# A helical minibinder against a Bacillus GIY-YIG nuclease

The site on this Bacillus GIY-YIG nuclease family protein poses a mixed chemical problem: nonpolar side chains lie among charged ones, so a binder must cover the former while finding partners for the latter. Ours is a 64-residue minibinder with two helices. All structures and binding effects here come from computation, and none has been measured.

Target: MFKIDKKRVFTVKWNELEKSKNKLNKVNGLYFYHVNGKLMYVGKAVDLWSRFGHGYLKEDSKVHKNIGLMELIAARPNMVEVIFVPMDKADLKEQETLWIQEHIPLFNESENPRYKTLALQKVIARTVNESNRLWTFAEMREHIHAKYKTKLSYNQIDVALANKQKDLSRYCGTSQEKQLLVPKKKQRKQKE

Starting binder: MKTIYLSPEDAWRLDNYIERARVVIELLEHAAREGASPKEFIRLLSFLQRVIDSMLDFIRKLEQ

Changed residues are always the binder's, and the partners they touch are the target's. Each mutant is compared with the baseline, the best design so far.

## The central patch and its edges

The first mutant combines Asp15 to Glu, Glu19 to Gly, Leu27 to Arg and Arg43 to Ala. Asp15 pairs with Arg114, Glu19 rests on Leu106, Leu27 nestles among Val35, Asn36, Leu72 and Met79, and Arg43 grazes Ala74 and Ala75. Predicted affinity decreases, and no reliable placement emerges. Burying arginine in a largely nonpolar patch is one plausible cause.

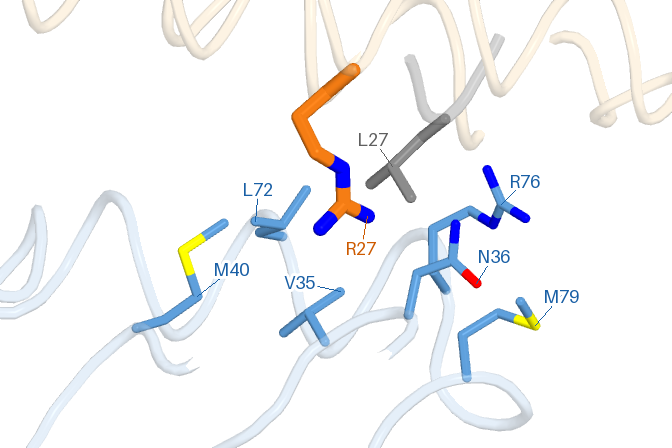
Leu27 to Arg near target Val35, Leu72 and Met79, with the old side chain gray, the new one orange and the target blue. Each close-up shows one of several predicted models, with close polar atoms joined by dashes; a bond that most other predictions lack is treated as absent in the text.

Glu40 to Trp replaces an acid that forms a salt bridge with Arg76. The calculation disfavors it and cannot settle on a binding mode. The indole may be too bulky for this edge, besides lacking the charge.

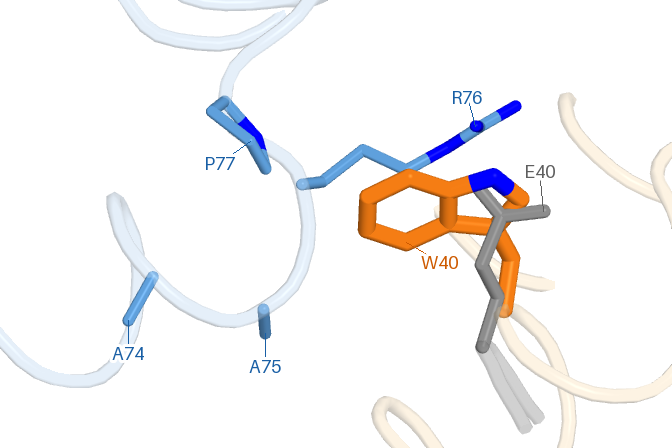
Glu40 to Trp beside target Ala75 and Arg76.

Lys2 to Arg alters a loop residue with no stable partner. Predicted binding is essentially unchanged. The arginine also stays clear of the target, although binder Glu34 loses its bridge to Arg76. The starting design remains the baseline.

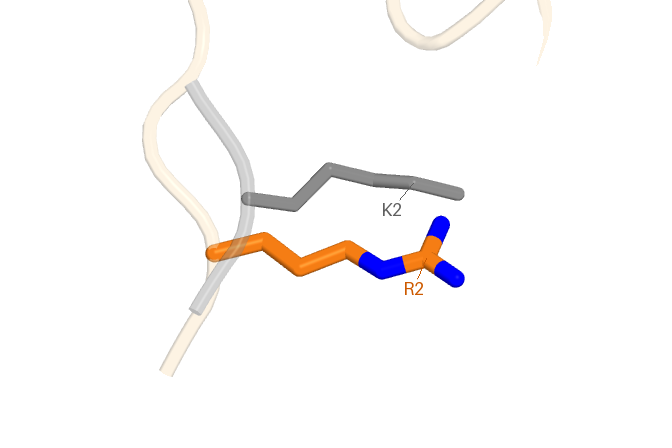
Lys2 to Arg, with no target residue near enough to draw.

Next come Arg20 to Lys, Leu27 to Gly and Leu62 to Ala. Arg20 lies on Phe107, Leu27 fills the central patch, and Leu62 is outside the interface. Predicted affinity increases, making this the baseline. Lys20 reaches both Leu106 and Phe107, while Gly27 gives up most of the leucine's packing. Binder Trp12 shifts to hydrogen-bond with the Arg114 backbone. These gains may outweigh the lost packing, but no change can be credited individually.

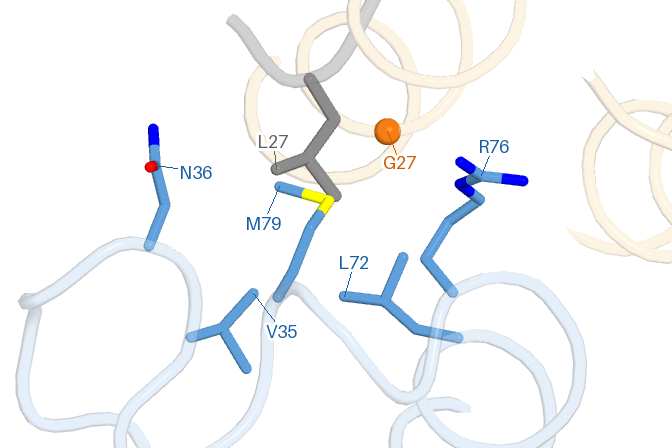
Leu27 to Gly facing target Val35, Leu72 and Met79.

## The start of the first helix and the neighboring faces

Ala11 to Ser changes a residue without a lasting target contact. Predicted binding stays about level, so the baseline stands. Ser11 finds no partner either, though binder Pro8 and Trp12 move onto Val159 and Trp12 loses its backbone hydrogen bond.

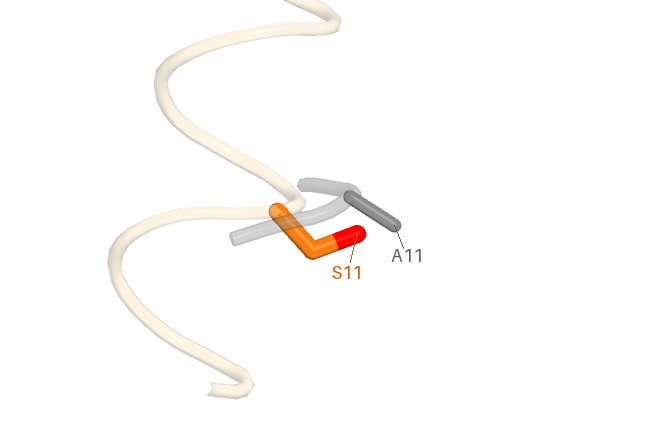
Ala11 to Ser, with no target residue within drawing range.

Lys20 to Asn, Ala31 to Leu and Phe47 to Tyr arrive together. Lys20 covers Leu106 and Phe107, Ala31 touches Arg76, and Phe47 sits against Gly68, Glu71 and Phe107. The mutant underperforms badly in silico, with no dependable docking. Asparagine lacks lysine's long aliphatic stem, and leucine may crowd Arg76.

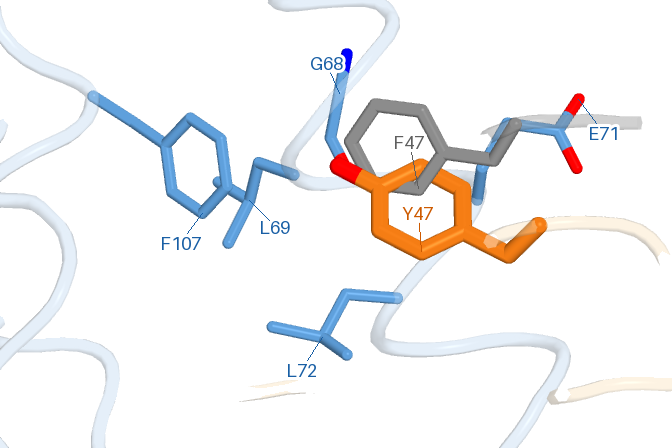
Phe47 to Tyr near target Gly68, Glu71, Leu72 and Phe107.

Another mutant carries Trp12 to Ile, Glu40 to Asn and Arg43 to Lys. Trp12 bonds to the Arg114 backbone and contacts Leu152 and Gln156. Glu40 touches Ala75 and pairs with Arg76, while Arg43 bridges to Glu59 and Glu71 over Ala74 and Ala75. Predicted binding is sharply reduced, and the complex is left undefined. Disturbing several polar anchors at once may be too much.

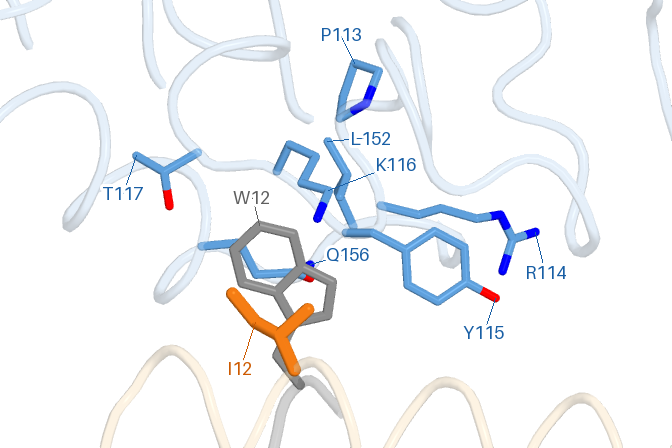
Trp12 to Ile near target Arg114, Tyr115, Leu152 and Gln156.

Now take Asn16 to Leu, His30 to Tyr and Ala31 to Glu. Asn16 hydrogen-bonds to Arg114 and leans on Tyr115, His30 bonds to Arg76 and touches Met79, and Ala31 abuts Arg76. The calculation strongly disfavors the set and offers no credible arrangement. Leucine cannot make the amide's hydrogen bonds, and the other replacements may need more room than there is.

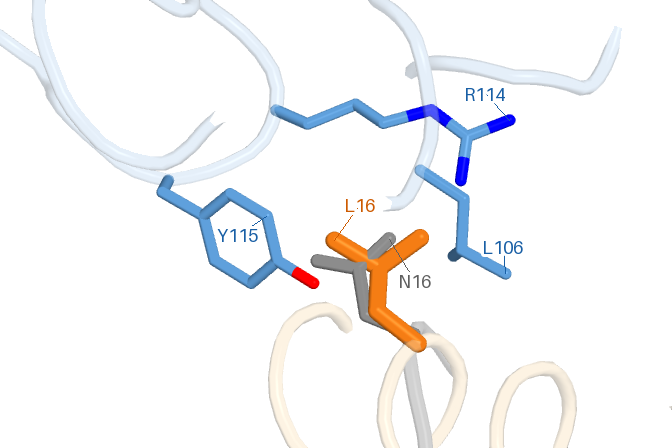
Asn16 to Leu beside target Leu106, Arg114 and Tyr115.

The next mutant joins Pro8 to Gln, Trp12 to Ile, Gly27 to Leu and Phe47 to Tyr. Pro8 touches Asn155, Trp12 holds the Arg114 backbone, Gly27 scarcely reaches the central patch, and Phe47 meets Gly68, Glu71 and Phe107. It outperforms the baseline in silico and replaces it. Gln8 hydrogen-bonds to Asn155, Ile12 fits against Tyr115 and Gln156, Leu27 refills the patch, and Tyr47 bonds to the Gly68 backbone. Restored packing and new polar contacts probably both help. Ile12 and Tyr47 each appeared in a disfavored mutant, so a combination's result need not apply to every member.

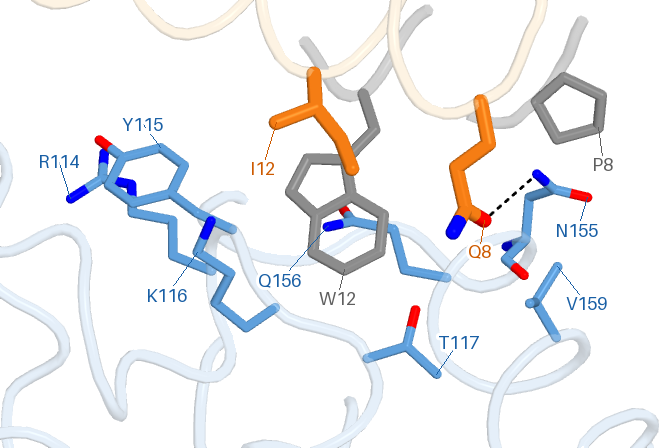
Trp12 to Ile and Pro8 to Gln near target Tyr115, Asn155, Gln156 and Val159.

## The target's basic rim and aromatic loop

Glu26 to His, Ala31 to Arg, Glu34 to Arg and Leu44 to Met all affect the rim. Glu26 pairs with Lys38 and Glu34 with Arg76, Ala31 brushes Arg76, and Leu44 rests on Ala75 and Arg76. Predicted affinity decreases steeply, with no trustworthy pose. Removing acids and adding arginines beside basic residues probably turns attraction into repulsion.

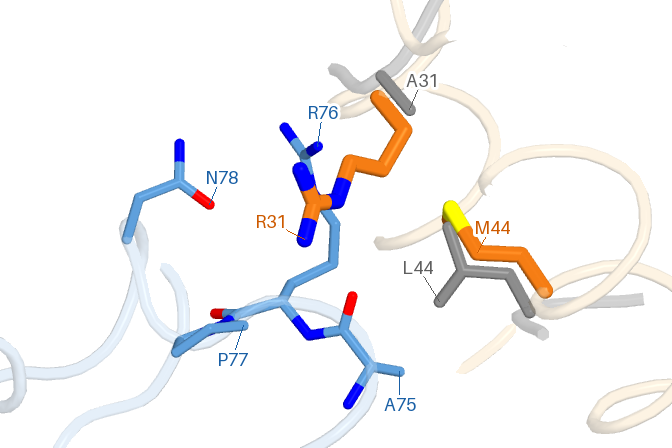
Leu44 to Met and Ala31 to Arg, overlaid on the baseline pose near target Ala75 and Arg76.

Asn16 to Arg, Lys20 to Arg and Glu34 to Arg follow. Asn16 bonds to Tyr115, Lys20 lies across Leu106 and Phe107, and Glu34 holds Arg76. Predicted binding is again greatly reduced, and the binder's position is unresolved. The starting design accommodates Arg20, so suspicion falls more on the arginines introduced near target Arg114 and Arg76.

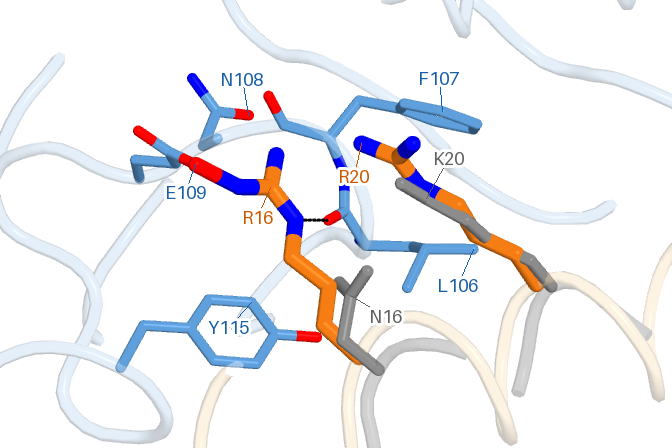
Asn16 to Arg and Lys20 to Arg near target Leu106, Phe107 and Tyr115.

Then come Ile12 to Asn, Glu26 to Arg, His30 to Phe and Tyr47 to Phe. Ile12 contacts Tyr115 and Gln156, Glu26 pairs with Lys38, and His30 and Tyr47 hydrogen-bond to Asn36 and the Gly68 backbone, respectively. This mutant underperforms in silico. Asn12 bonds to Gln156 but leaves Tyr115, both phenylalanines pack without hydrogen bonding, and Arg26 puts positive charge beside Lys38. That repulsion and the lost contacts likely share the cost.

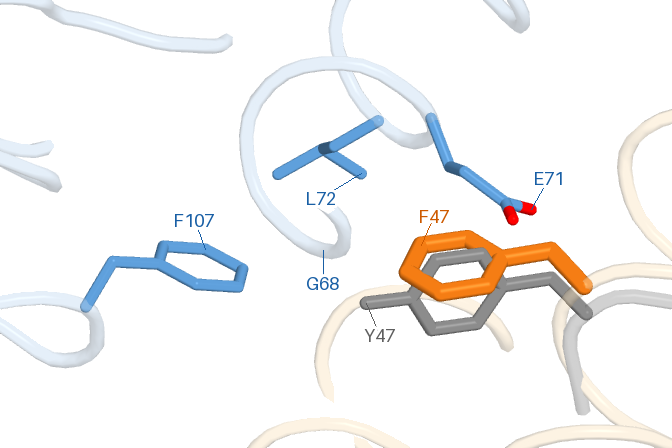
Tyr47 to Phe beside target Gly68, Glu71 and Leu72.

## Around target Arg76

His30 to Ser, alone, replaces a ring that bonds to Asn36 and lies on Met79. Predicted affinity decreases. Ser30 only skims Asn36, Arg76 and Met79, apparently too short to stand in for histidine in this setting.

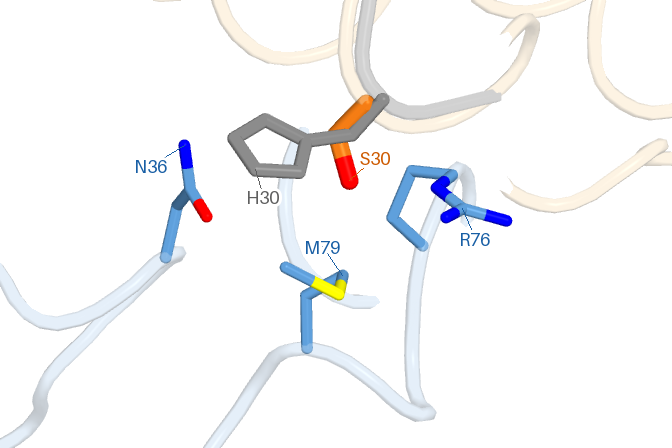
His30 to Ser near target Asn36, Arg76 and Met79.

Glu40 to Ser, also alone, removes a salt bridge to Arg76. It is favored by the calculation and becomes the baseline. Ser40 hydrogen-bonds to the Ala75 backbone, while binder Ala31 settles on Arg76 and Arg43 on Ala74. A small hydroxyl may allow a closer fit, consistent with the poor showing of tryptophan; the asparagine mutant carried other changes and says less.

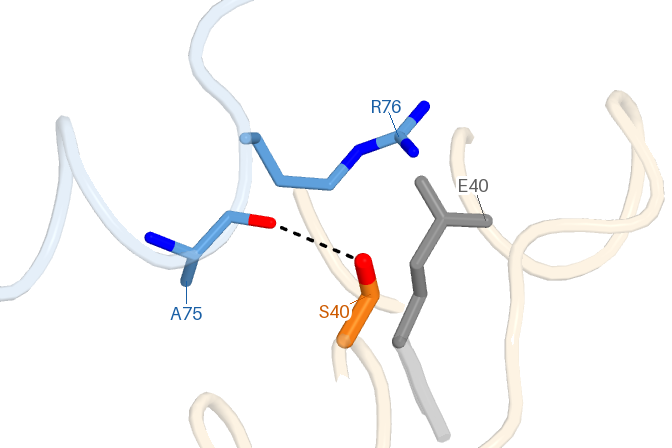
Glu40 to Ser beside target Ala75 and Arg76.

Val24 to Thr, His30 to Ser, Glu34 to Asp and Phe58 to Leu are combined next. Val24 grazes Leu72, His30 bonds to Asn36 and touches Met79, Glu34 engages Arg76 and Asn78, and Phe58 has no steady partner. Predicted binding is improved, and all four carry forward. Asp34 keeps the salt bridge, and Ser30 now hydrogen-bonds to Arg76, while Thr24 and Leu58 add no contacts. Serine, disfavored on its own earlier, may suit this position once its neighbors are shorter too.

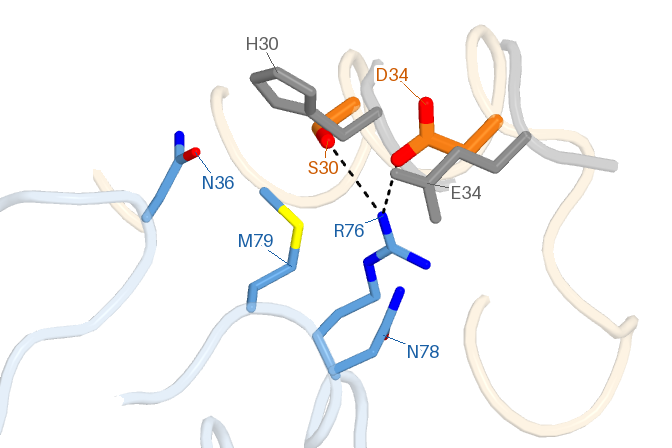
His30 to Ser and Glu34 to Asp near target Asn36, Arg76, Asn78 and Met79.

Glu19 to Lys, Ser30 to Asn, Leu44 to Phe and Arg50 to Gln form another mutant. Glu19 rests on Leu106, Ser30 bonds to Arg76, Leu44 contacts Ala75 and Arg76, and Arg50 pairs with Glu71. The calculation heavily disfavors it, yielding no convincing complex. The lost salt bridge and extra bulk near Arg76 are plausible causes, though they cannot be separated.

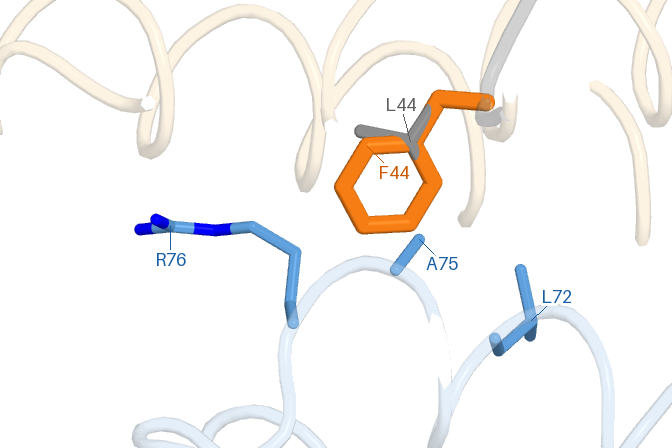
Leu44 to Phe, overlaid on the baseline pose near target Leu72, Ala75 and Arg76.

## What the target asks of a binder

The best design is the baseline that acquired Thr24, Ser30, Asp34 and Leu58. Its predicted binding is far better than the starting design's, and its interface is modelled with confidence.

Final binder: MKTIYLSQEDAIRLDNYIEKARVTIELLESAARDGASPKSFIRLLSYLQRVIDSMLDLIRKAEQ

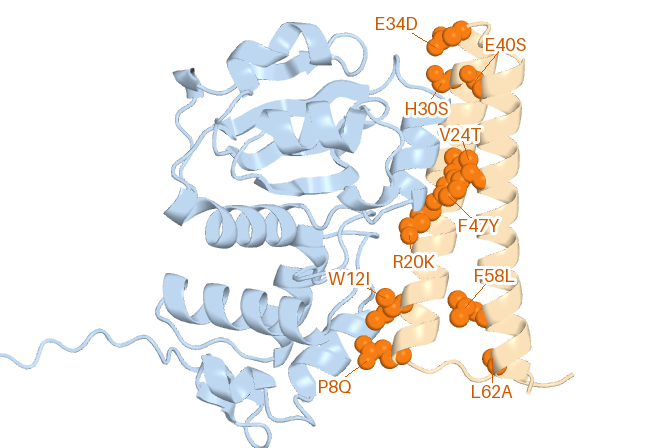
The final complex, with the target pale blue, the binder pale orange and side chains that differ from the start as orange spheres.

The predictions favor a nonpolar center, with binder Leu27 against target Val35 and Leu72, Val23 on Met40, and Tyr47 over Gly68 and Leu72. Along the first helix, the stems of Glu19 and Lys20 cover target Leu106 and Phe107, Ile12 meets Tyr115, Gln8 rests on Val159, and Asn16 hydrogen-bonds to Arg114. Most of these preferences are inferred from combined changes.

At the rim they favor complementary charge: binder acids at 26 and 34 for target Lys38 and Arg76, and arginines at 43 and 50 for target Glu71. Around target Ala75 and Arg76 they favor compact binder residues, most clearly Ser40, along with Ala31 and, in this company, Ser30. They argue against bulk beside that loop, charge in the central patch, and positive side chains facing the target's basic residues.